Edits to a Nanobody Against a Ring-Cleavage Dioxygenase Domain Protein

The target is the extradiol ring-cleavage dioxygenase class III enzyme subunit B domain-containing protein.

Target sequence: MKKHTANIAFIPHGGGPLPLLGEPGHAKLTAFLKNLPNLIARPEAIIVISAHWETPHAMLTSTANPSLIYDYDGFPDESYHIQYPVPGHPALAAKLGHLLDAAKIQNRLTSTRGLDHGVFVPLKIMYPHADIPCIQMSLLDSLSAEDHLSLGRGLRALKNEKILILGSGLSFHNMQAFRSPDIPPANMHFEQWLNDICCNPNLHQQQREQALQNWHTAPGAAYCHPRAEHLLPLHVCLAMADKPAQRIFFDKIMGKWASGFLWQ

Starting nanobody, the binder, numbered sequentially along the chain: EVQLVESGGGVVQPGGSLRLSCVASRITLNFFMAAWYRQTPGNQRDWLATIFMSDFLIYADSVKGRFTVSRDNAKNTVYLQMNSLRPEDTALYYCRDVWSKYWGQGTLVTVSS

Predicted complex (target, then binder):
């Protein structure tokens, strides 16, 4: 009997600490993140896949009291004093490691790596009391779409847990492009392609996964993602969910269109 | 490749004013986010102010009210207007393009009576 189903979300996490600094280009993102907890049942734990941790094998944070990594540079001094004293979840980290072992996915626990801004910035907005245990899982430094789809399939055993799987990236990540107010058609073409792949109920799951495996051929892909790491958390989420998403965010962040997706 | 050049430093008496400029050269880029820092010998660089693409501004408490940051995108330049200067403002002043992580070479400001 399924009383609980894991919620899976792919969210934009914005530019470094900017959502917490009140920068106007993140106002729509901040409002969305504040409201996202109202769309889902409160989880007992959160697993975050952040664009900002890449390792040769999947790594899982395993300490009960993770530190933070201020993995940005050049921001106002207050950015380096942000607090988010969220508990870790060593038992869940160990359980996830065993699930990945069963899926034949190499993995390791780490007790020394802190949580990066792709974790603590959105969570501080969503759950400001820091009272839901959290672990982080890395991306794979291969940056292979296929490897990240496989990683997501390995998480499917968690679908009946009262947890939140949070893919923390950005569907548009071109640093040079943010310097211009122009919005080339390539931005919207890629965001529409993502919506068509993730949300279309007439696609079978294998079709969605094949499309994301070949994401680099999508219209606007190279413009939106000169490097894949901010997109790849979506691959994990989509493959784990094994069903169509709902697009729950579509708005401008720093002048460019970006999407967020929820699987319930 | 972006190069940043600070200018406008010099010697000024306490209570005086200076305007520093930071120009990006070699490519036409708008600053997305720019920050000003200063450094005295033997110390780490102190953050002073950041201007964001939206012209949103954050200042360090030590300079709030005395220093003002502005930008001129047509000239690809960020300015630091320094008023009511004090001897403790004597330092090498740096600008930085935040996301690209480029630094300038610095311009010296000396405030002496």
């Amino acid at each position: 009997m399924k009383k609980h189903t894991a919620n899976i979300a792919f969210i934009p996490h914005g530019g470094g600490p900017l959502p917490l600094l009140g920068e106007p280009g993140h106002a729509k993102l901040t409002a969305f993140l504040k409201n996202l907890p109202n769309l889902i049942a409160r989880p007992e734990a959160i697993i975050v896949i952040s664009a900002h941790w890449e390792t040769p094998h999947a790594m899982l944070t395993s300490t009960a009291n993770p530190s933070l990594i201020y993995d940005y540079d050049g921001f106002p001094d207050e950015s380096y004093h942000i607090q988010y004293p969220v508990p870790g979840h060593p038992a869940l980290a160990a359980k996830l490691g065993h699930l990945l072992d069963a899926a034949k996915i190499q993995n390791r626990l780490t007790s020394t790596r802190g949580l990066d801004h792709g974790v603590f910035v959105p969570l501080k907005i969503m759950y400001p009391h820091a009272d839901i245990p959290c672990i982080q899982m890395s991306l794979l430094d291969s940056l292979s779409a296929e490897d990240h789809l496989s990683l997501g399939r390995g998480l499917r055993a968690l679908k009946n847990e009262k947890i939140l799987i949070l893919g923390s990236g950005l569907s548009f990540h071109n640093m040079q492009a943010f310097r211009s107010p122009d919005i080339p058609p390539a931005n919207m073409h890629f965001e529409q392609w993502l919506n068509d792949i993730c949300c279309n109920p007439n696609l079978h799951q294998q079709q969605r996964e094949q499309a994301l495996q070949n994401w680099h051929t999508a219209p606007g892909a190279a413009y939106c993602h000169p490097r894949a790491e901010h997109l790849l958390p979506l691959h994990v989420c989509l493959a784990m969910a094994d069903k169509p998403a709902q697009r729950i965010f579509f708005d401008k962040i720093m002048g460019k269109w970006a999407s967020g997706f929820l699987w319930q | 490749e972006v190069q940043l050049v600070e200018s406008g430093g010099g010697v000024v008496q306490p209570g005086g004013s200076l305007r520093l400029s930071c120009v990006a050269s070699r490519i036409t880029l708008n600053f997305f986010m720019a920050a000003w820092y200063r450094q005295t010998p033997g110390n780490q660089r102190d953050w002073l102010a950041t201007i964001f693409m939206s012209d949103f501004l954050i200042y360090a408490d030590s300079v709030k009210g005395r220093f003002t940051v502005s930008r001129d995108n047509a000239k690809n330049t960020v300015y630091l207007q320094m008023n009511s200067l004090r001897p403790e403002d004597t330092a090498l002043y740096y600008c930085r393009d935040v996301w690209s992580k480029y630094w300038g070479q610095g311009t010296l400001v000396t405030v002496s009576s």

Structures and outcomes alike are computed by a prediction model, and none has been confirmed by experiment.

1. Problem: The first candidate carries three edits: phenylalanine 31 to leucine in the first binding loop (CDR1), and phenylalanine 52 to tryptophan and phenylalanine 56 to tyrosine in the second (CDR2). Is this variant predicted to be worse at binding the target than the current lead, which is the starting design? Solution: Yes, it is predicted to be far worse, and the lead stands. In the lead, the binder's Phe52 rests against the target's Leu18, Glu23 and Pro76, Phe56 covers the target's Gly22, Glu23 and Pro24, and Phe31 only grazes Arg179. With the edits, the model finds no reliable placement for the binder. Tryptophan is bulkier than phenylalanine and may crowd its site, but three edits came together and none can be blamed alone.

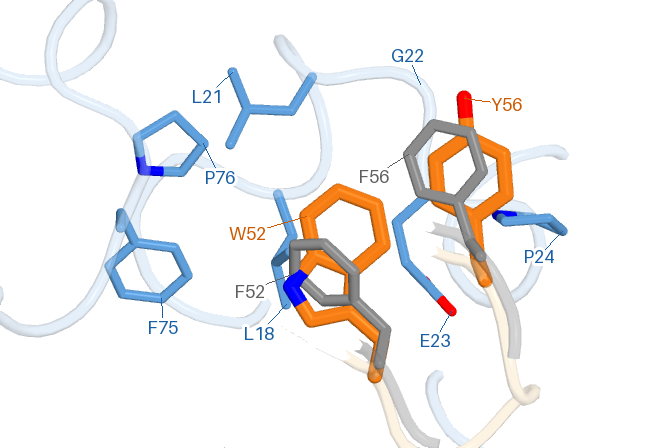
Phenylalanine 52 to tryptophan and phenylalanine 56 to tyrosine, with the old side chains in gray, the new ones in orange, and target residues including Leu18, Glu23, Pro24 and Pro76 in blue. These views use one predicted model apiece and draw its polar contacts as dashes; the text follows the consensus of the predictions, so the two can differ.

2. Problem: I would like to ask, if you don't mind, whether valine 98 to asparagine, in the third binding loop (CDR3), is bad news for the predicted binding of the binder. Solution: Yes, it's bad news; binding is predicted to be worse, and the lead is unchanged. Val98 touches the target's Gly74 and Phe75. Asn98 stays on Gly74 and adds a hydrogen bond to its backbone, but loses Phe75. Elsewhere, the binder's Trp99 gains Arg179, while Phe52 loses Pro76 and Ser54 loses Pro24. A likely reason is that a polar side chain suits the neighborhood of Phe75 less well than a nonpolar one, and the new hydrogen bond does not make up for it.

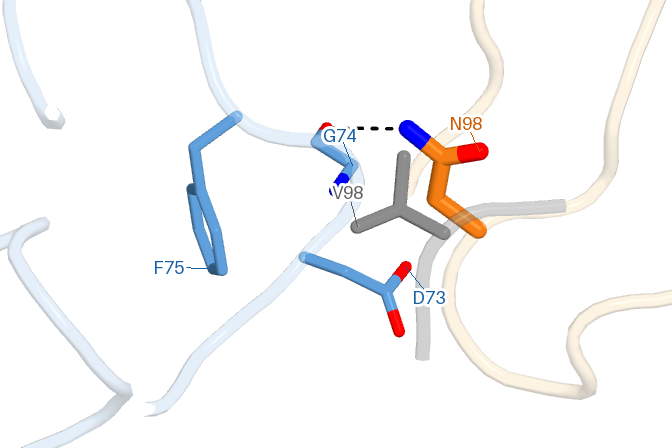
Valine 98 to asparagine, beside the target's Asp73, Gly74 and Phe75.

3. Problem: Take asparagine 30 to serine in CDR1, with threonine 50 to arginine and phenylalanine 52 to serine in CDR2. Up, down, or flat: predicted binding after these edits? Solution: Down, by a large margin, so the lead stays. Before the change, Asn30 has only slight contact with the target's Arg179, Thr50 sits on Pro76, and Phe52 reaches Leu18, Glu23 and Pro76. Afterwards no dependable pose remains to compare. Serine at 52 gives up most of a large nonpolar surface, which may matter here, though the trio cannot be separated.

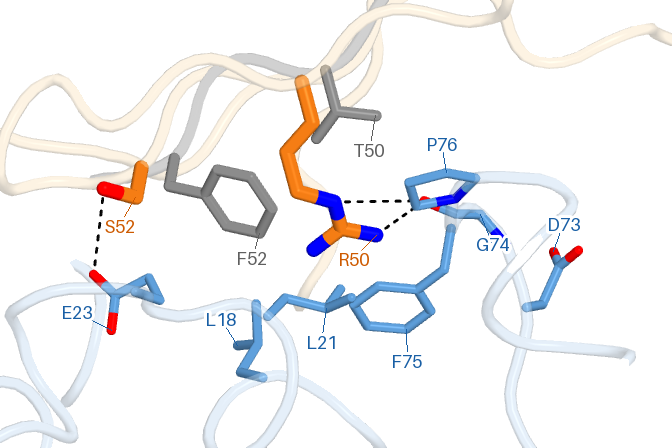
Phenylalanine 52 to serine and threonine 50 to arginine, near the target's Leu18, Glu23, Phe75 and Pro76.

4. Problem: Can you please tell me, is the phenylalanine 56 to isoleucine variant, a single edit in CDR2, predicted to be better, worse, or the same as the current lead for binding the target? Solution: Worse, and by a wide margin; the lead keeps its phenylalanine. Phe56 lies over the target's Gly22, Glu23 and Pro24. With isoleucine, the model no longer places the binder with any confidence. Isoleucine is still nonpolar, so greasiness alone does not seem to be enough; the flat aromatic ring is probably what this patch rewards.

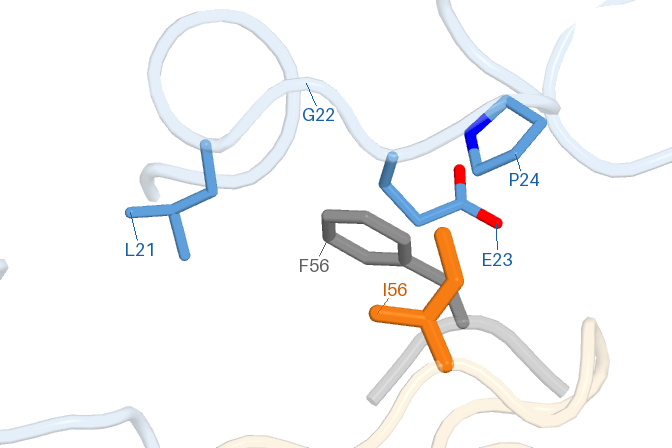
Phenylalanine 56 to isoleucine, facing the target's Leu21, Gly22, Glu23 and Pro24.

5. Problem: Alanine 35 to aspartate changes a residue at the inner end of CDR1. Is this binder improved by the edit, as far as the model can tell? Solution: It appears not; binding is predicted to worsen greatly, and the lead remains. Ala35 makes only a slight contact with the target's Gly74, yet with aspartate the predicted complex loses any trustworthy arrangement. The lost contact is too small to explain this. Aspartate is larger than alanine and charged, which may be costly in a spot that held a small nonpolar side chain.

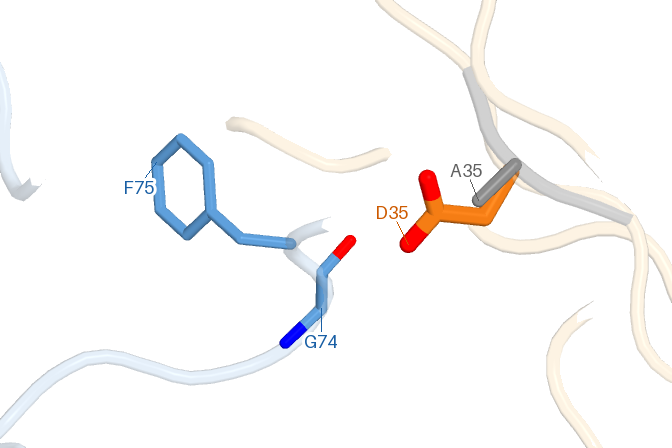
Alanine 35 to aspartate, laid onto the earlier design's pose, near the target's Gly74 and Phe75.

6. Problem: Three edits arrive together: phenylalanine 32 to leucine in CDR1, serine 54 to phenylalanine in CDR2, and aspartate 97 to glutamate in CDR3. Does this candidate bring about stronger predicted binding than that of the current lead? Solution: No; predicted binding roughly matches the lead, which is kept. Phe32 touches the target's Phe178, Arg179 and Met254, and Leu32 holds none of them steadily. Ser54 gives up a hydrogen bond to Glu23 and its contact with Pro24, while Phe54 meets Met254 instead. Glu97 keeps the salt bridge that Asp97 makes with Arg179, as expected of another acid. Asn30 gains Ser180 and Pro181, and Phe31 gains a backbone-to-backbone hydrogen bond with Arg179, while Met33, Thr50 and Phe52 each lose a contact. Gains and losses may simply offset one another.

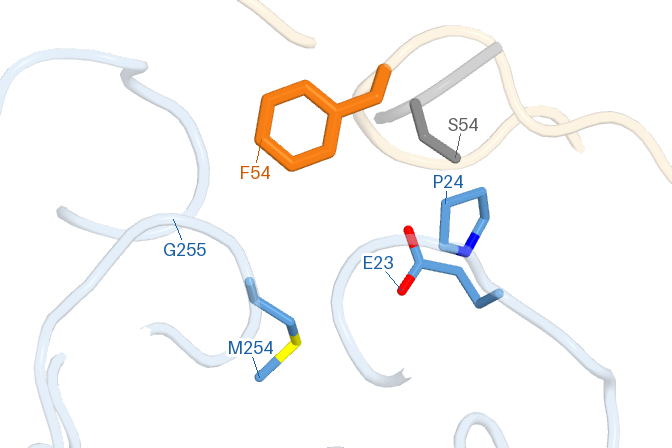
Serine 54 to phenylalanine, with the target's Glu23, Pro24, Met254 and Gly255.

7. Problem: Return to CDR3 for valine 98 to leucine. Is this variant predicted to be worse at binding the target than the current lead? Solution: Yes, it is predicted to be far worse, and valine stays in the lead. Val98 sits against the target's Gly74 and Phe75; with Leu98 the model offers no pose worth trusting. Both side chains are nonpolar, so polarity is not the answer. The contacts do not explain the result, though leucine's different shape may play a part.

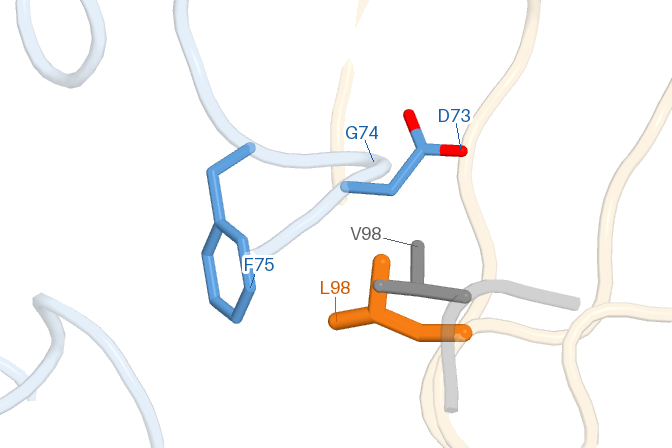
Valine 98 to leucine, beside the target's Asp73, Gly74 and Phe75.

8. Problem: I would like to ask, if you don't mind, whether the set asparagine 30 to glutamate in CDR1, threonine 50 to leucine in CDR2 and serine 100 to tryptophan in CDR3 is bad news for the predicted binding of the binder. Solution: No, it's good news; binding is predicted to be better, and all three edits are carried forward in a new lead. Glu30 now meets the target's Pro181, where Asn30 only grazed Arg179. Leu50 trades Pro76 for Phe75. Trp100 touches Arg179 as lightly as Ser100 did. Phe31 gains a backbone-to-backbone hydrogen bond with Arg179, Met33 moves from Phe75 to Arg179, and Ala35 settles on Gly74; Phe32 loses Arg179 and Trp47 loses Asp77. Leucine's nonpolar side chain probably suits Phe75, but the credit cannot be divided among the three.

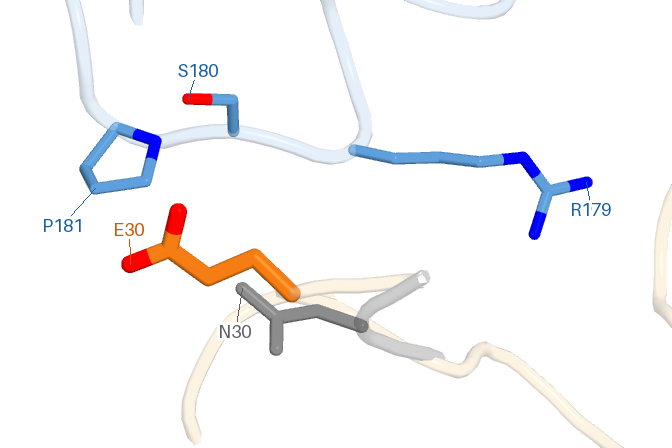
Asparagine 30 to glutamate, near the target's Arg179, Ser180 and Pro181.

9. Problem: On the new lead, try phenylalanine 31 to methionine in CDR1, with aspartate 97 to tyrosine and tryptophan 99 to threonine in CDR3. Up, down, or flat: predicted binding after these edits? Solution: Down, and the lead holds. Phe31 contacts the target's Arg179, Ser180 and Pro181, Asp97 forms a salt bridge with Arg179, and Trp99 covers Met175, Phe178 and Arg179. None of the three replacements keeps a steady contact. The binder's pose shifts, with Met33 finding Phe75, Phe56 finding Leu18 and Val98 finding Asp73, but Met33 leaves Arg179. Losing the negative charge opposite Arg179 probably hurts, though the edits cannot be told apart here.

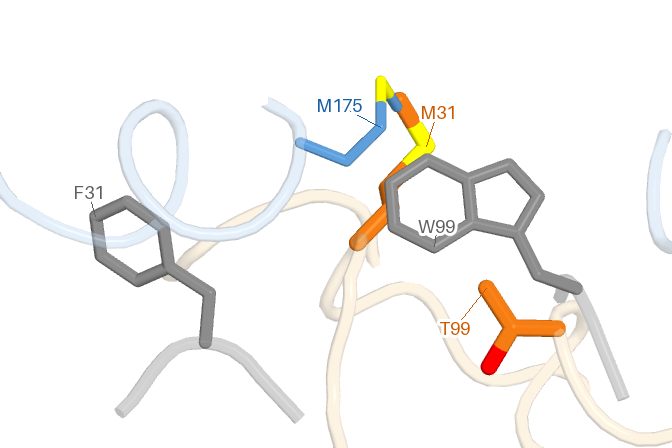
Phenylalanine 31 to methionine and tryptophan 99 to threonine, with the old binder laid onto the new pose, near the target's Met175.

10. Problem: Now a single edit, aspartate 97 to glycine in CDR3. Can you please tell me, is this variant predicted to be better, worse, or the same as the current lead for binding the target? Solution: Worse, so aspartate stays. The salt bridge between Asp97 and the target's Arg179 disappears, and Gly97 has no steady contact to offer. Around it, Phe31 loses its backbone hydrogen bond with Arg179, Met33 loses Arg179 and Trp99 loses Phe178. The simplest inference is that Arg179, being positive, wants an acid facing it.

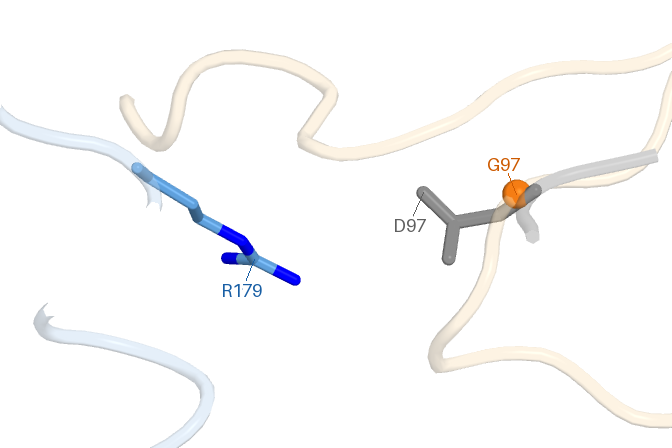
Aspartate 97 to glycine, facing the target's Arg179.

11. Problem: Arginine 96 to tryptophan exchanges a charged CDR3 side chain for an aromatic one. Is this binder improved by the edit, according to the prediction? Solution: It appears not; predicted binding stays about the same, and the lead keeps arginine. Arg96 makes a salt bridge with the target's Asp73. Trp96 loses it but lies against Asp73 and Gly74. Phe32 gains Phe178 and Arg179 and Met33 gains Gly74, while Phe31 loses its backbone hydrogen bond with Arg179 and its contacts with Arg179 and Ser180. Tryptophan's broad surface may make up for the missing charge.

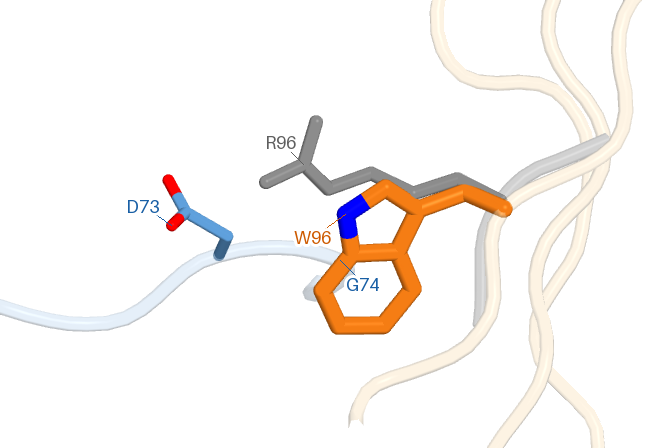
Arginine 96 to tryptophan, near the target's Asp73 and Gly74.

12. Problem: Combine phenylalanine 56 to glycine in CDR2 with arginine 96 to phenylalanine and valine 98 to asparagine in CDR3. Does this candidate bring about stronger predicted binding than that of the current lead? Solution: No, predicted binding weakens greatly, and the lead stands. In it, Phe56 covers the target's Leu21, Gly22, Glu23 and Pro24, Arg96 pairs with Asp73, and Val98 lightly touches Asp73 and Phe75. The edited binder has no pose the model can stand behind. Glycine has no side chain to cover that patch, a plausible cause, but the three edits remain entangled.

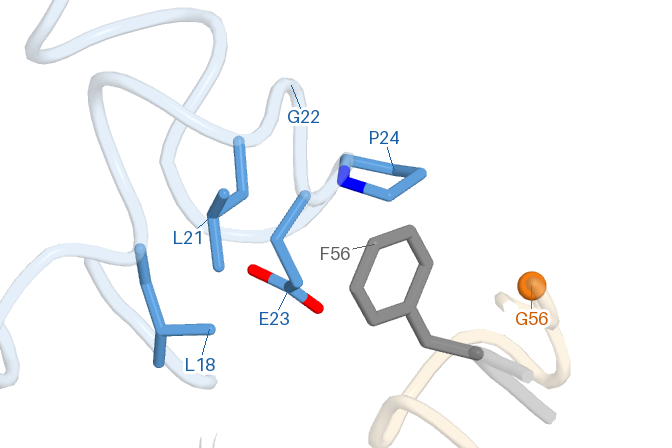
Phenylalanine 56 to glycine, facing the target's Leu18, Leu21, Gly22, Glu23 and Pro24.

13. Problem: Consider glutamate 30 to alanine and methionine 33 to proline in CDR1, with phenylalanine 56 to glutamate in CDR2. Is this variant predicted to be worse at binding the target than the current lead? Solution: Yes, it is predicted to be far worse; the lead is untouched. Glu30 had met the target's Pro181, Met33 had met Arg179, and Phe56 had covered Leu21 through Pro24. No believable placement survives the edits. A glutamate at 56 would put negative charge near the target's own Glu23, a likely burden, but no single edit can be held responsible.

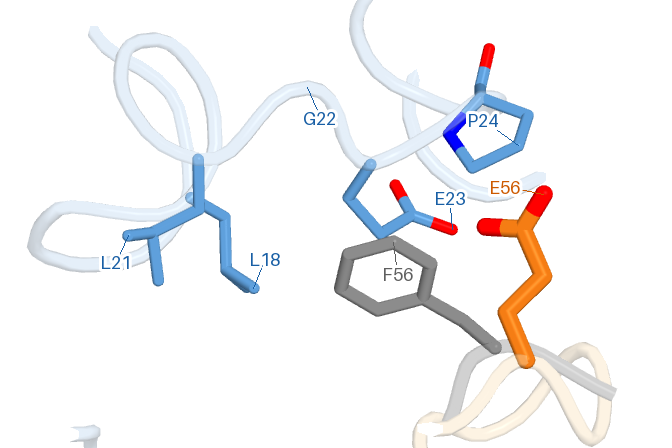
Phenylalanine 56 to glutamate, laid onto the earlier design's pose, near the target's Leu21, Gly22, Glu23 and Pro24.

14. Problem: I would like to ask, if you don't mind, whether phenylalanine 56 to threonine, alone this time, is bad news for the predicted binding of the binder. Solution: Yes, it's bad news, and the predicted loss is large; phenylalanine stays in the lead. The aromatic ring had rested on the target's Leu21, Gly22, Glu23 and Pro24, and with threonine the model again cannot settle the complex. Threonine is smaller, more polar and not aromatic, so it probably covers this patch poorly.

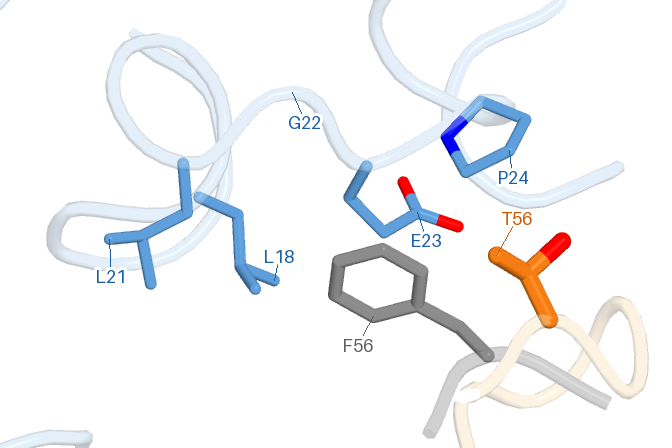
Phenylalanine 56 to threonine, facing the target's Leu18, Leu21, Gly22, Glu23 and Pro24.

15. Problem: Next door in CDR2 comes methionine 53 to alanine. Up, down, or flat: predicted binding after this edit? Solution: Down, and methionine is retained. Met53 lies on the target's Met254; Ala53 leaves it and only skims Phe178. Ser54 gains a hydrogen bond to Glu23, evidently not enough to compensate. Alanine is probably too small to replace methionine's nonpolar contact.

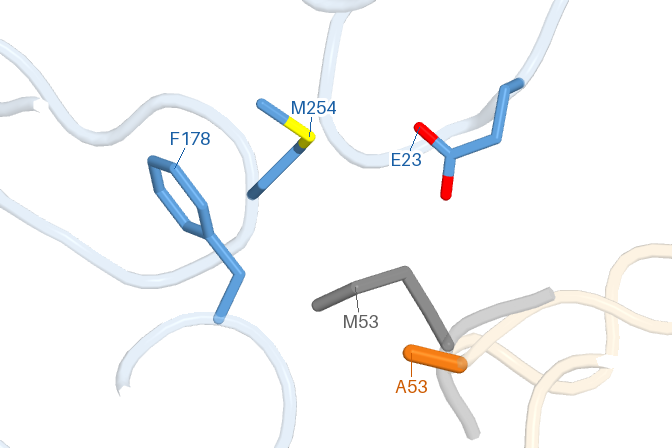
Methionine 53 to alanine, near the target's Glu23, Phe178 and Met254.

16. Problem: Valine 98 to isoleucine is another single edit in CDR3. Can you please tell me, is this variant predicted to be better, worse, or the same as the current lead for binding the target? Solution: Better, and isoleucine 98 is carried forward in a new lead. Val98 made only light contact with the target's Asp73 and Phe75, whereas Ile98 sits firmly on Gly74 and Phe75, and Met33 gains Phe178. Isoleucine adds nonpolar surface while keeping valine's branching next to the backbone. Leucine lacks that branching, which may be why it fared so differently, though it was tried on an earlier lead.

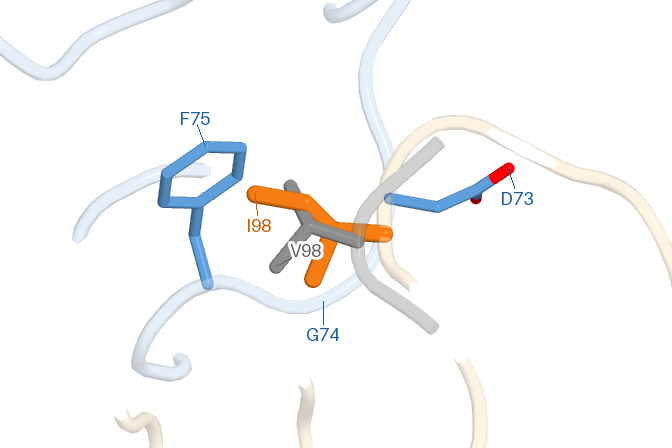
Valine 98 to isoleucine, beside the target's Asp73, Gly74 and Phe75.

17. Problem: On this lead, take glutamate 30 to proline and phenylalanine 31 to tyrosine in CDR1, with phenylalanine 52 to leucine in CDR2. Is this binder improved by the edits, in the model's view? Solution: It appears not; binding is predicted to worsen greatly, and the lead stays. Glu30 makes a backbone-to-backbone hydrogen bond with the target's Arg179, another hydrogen bond to Ser180 and a contact with Pro181, despite lying near the like-charged Asp182. Pro30 keeps no steady contact. Tyr31 still touches Arg179, Ser180 and Pro181 but loses Phe31's backbone hydrogen bond with Arg179. Leu52 keeps Leu18 and Glu23 but loses Met254. Ile58 gains Leu21, and Met33 loses Phe178. Proline has no polar side chain to replace glutamate's, a probable part of the loss, but the shares are unknown.

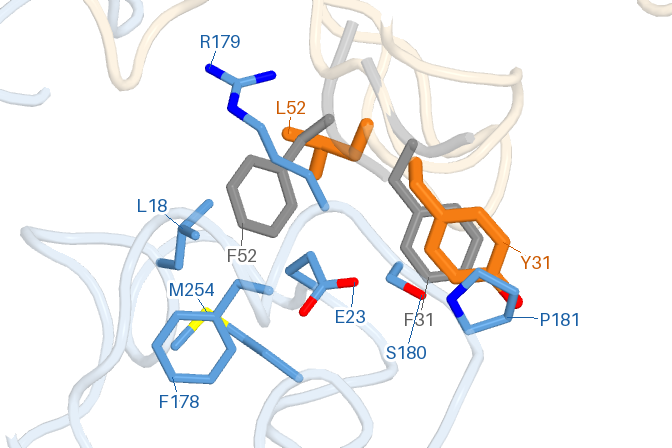
Phenylalanine 31 to tyrosine and phenylalanine 52 to leucine, near the target's Leu18, Glu23, Arg179, Ser180, Pro181 and Met254.

The overall best is therefore the starting design with glutamate 30, leucine 50, isoleucine 98 and tryptophan 100, and it is predicted to bind far better than the start.

Final sequence: EVQLVESGGGVVQPGGSLRLSCVASRITLEFFMAAWYRQTPGNQRDWLALIFMSDFLIYADSVKGRFTVSRDNAKNTVYLQMNSLRPEDTALYYCRDIWWKYWGQGTLVTVSS

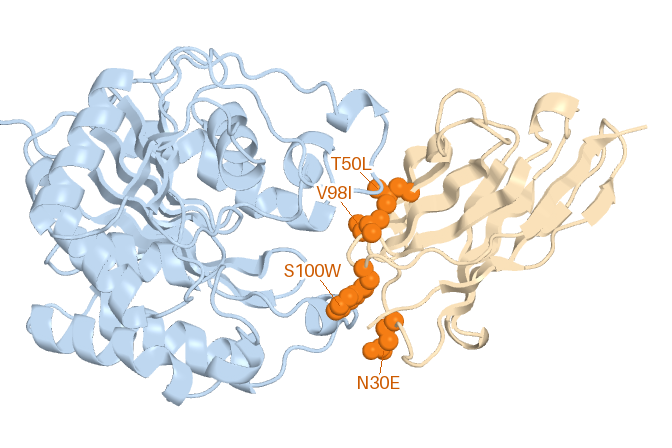
The whole final complex, with the target in pale blue, the binder in pale orange, and the side chains that differ from the start as orange spheres.

What does this target want from a binder? The predictions favor phenylalanine at 56, over the target's Leu21 to Pro24: isoleucine and threonine each fail there alone, and tyrosine, glycine and glutamate fail in company. They favor an acid at 97 facing Arg179, since glycine alone weakens binding, while glutamate keeps the salt bridge within a trio that breaks even. At 98, beside Gly74 and Phe75, they favor isoleucine, then valine; asparagine and leucine are best avoided. Position 53 wants a long nonpolar side chain such as methionine for Met254, and 35 a small one, not aspartate. Position 96 accepts arginine or tryptophan near Asp73.

Other lessons are looser. Glutamate 30, leucine 50 and tryptophan 100 help as a set, with their shares unknown. Phenylalanine at 31 and 52 and tryptophan at 99 make broad contacts, and every candidate that replaced them did worse, but always alongside other edits. Keeping them is the cautious choice.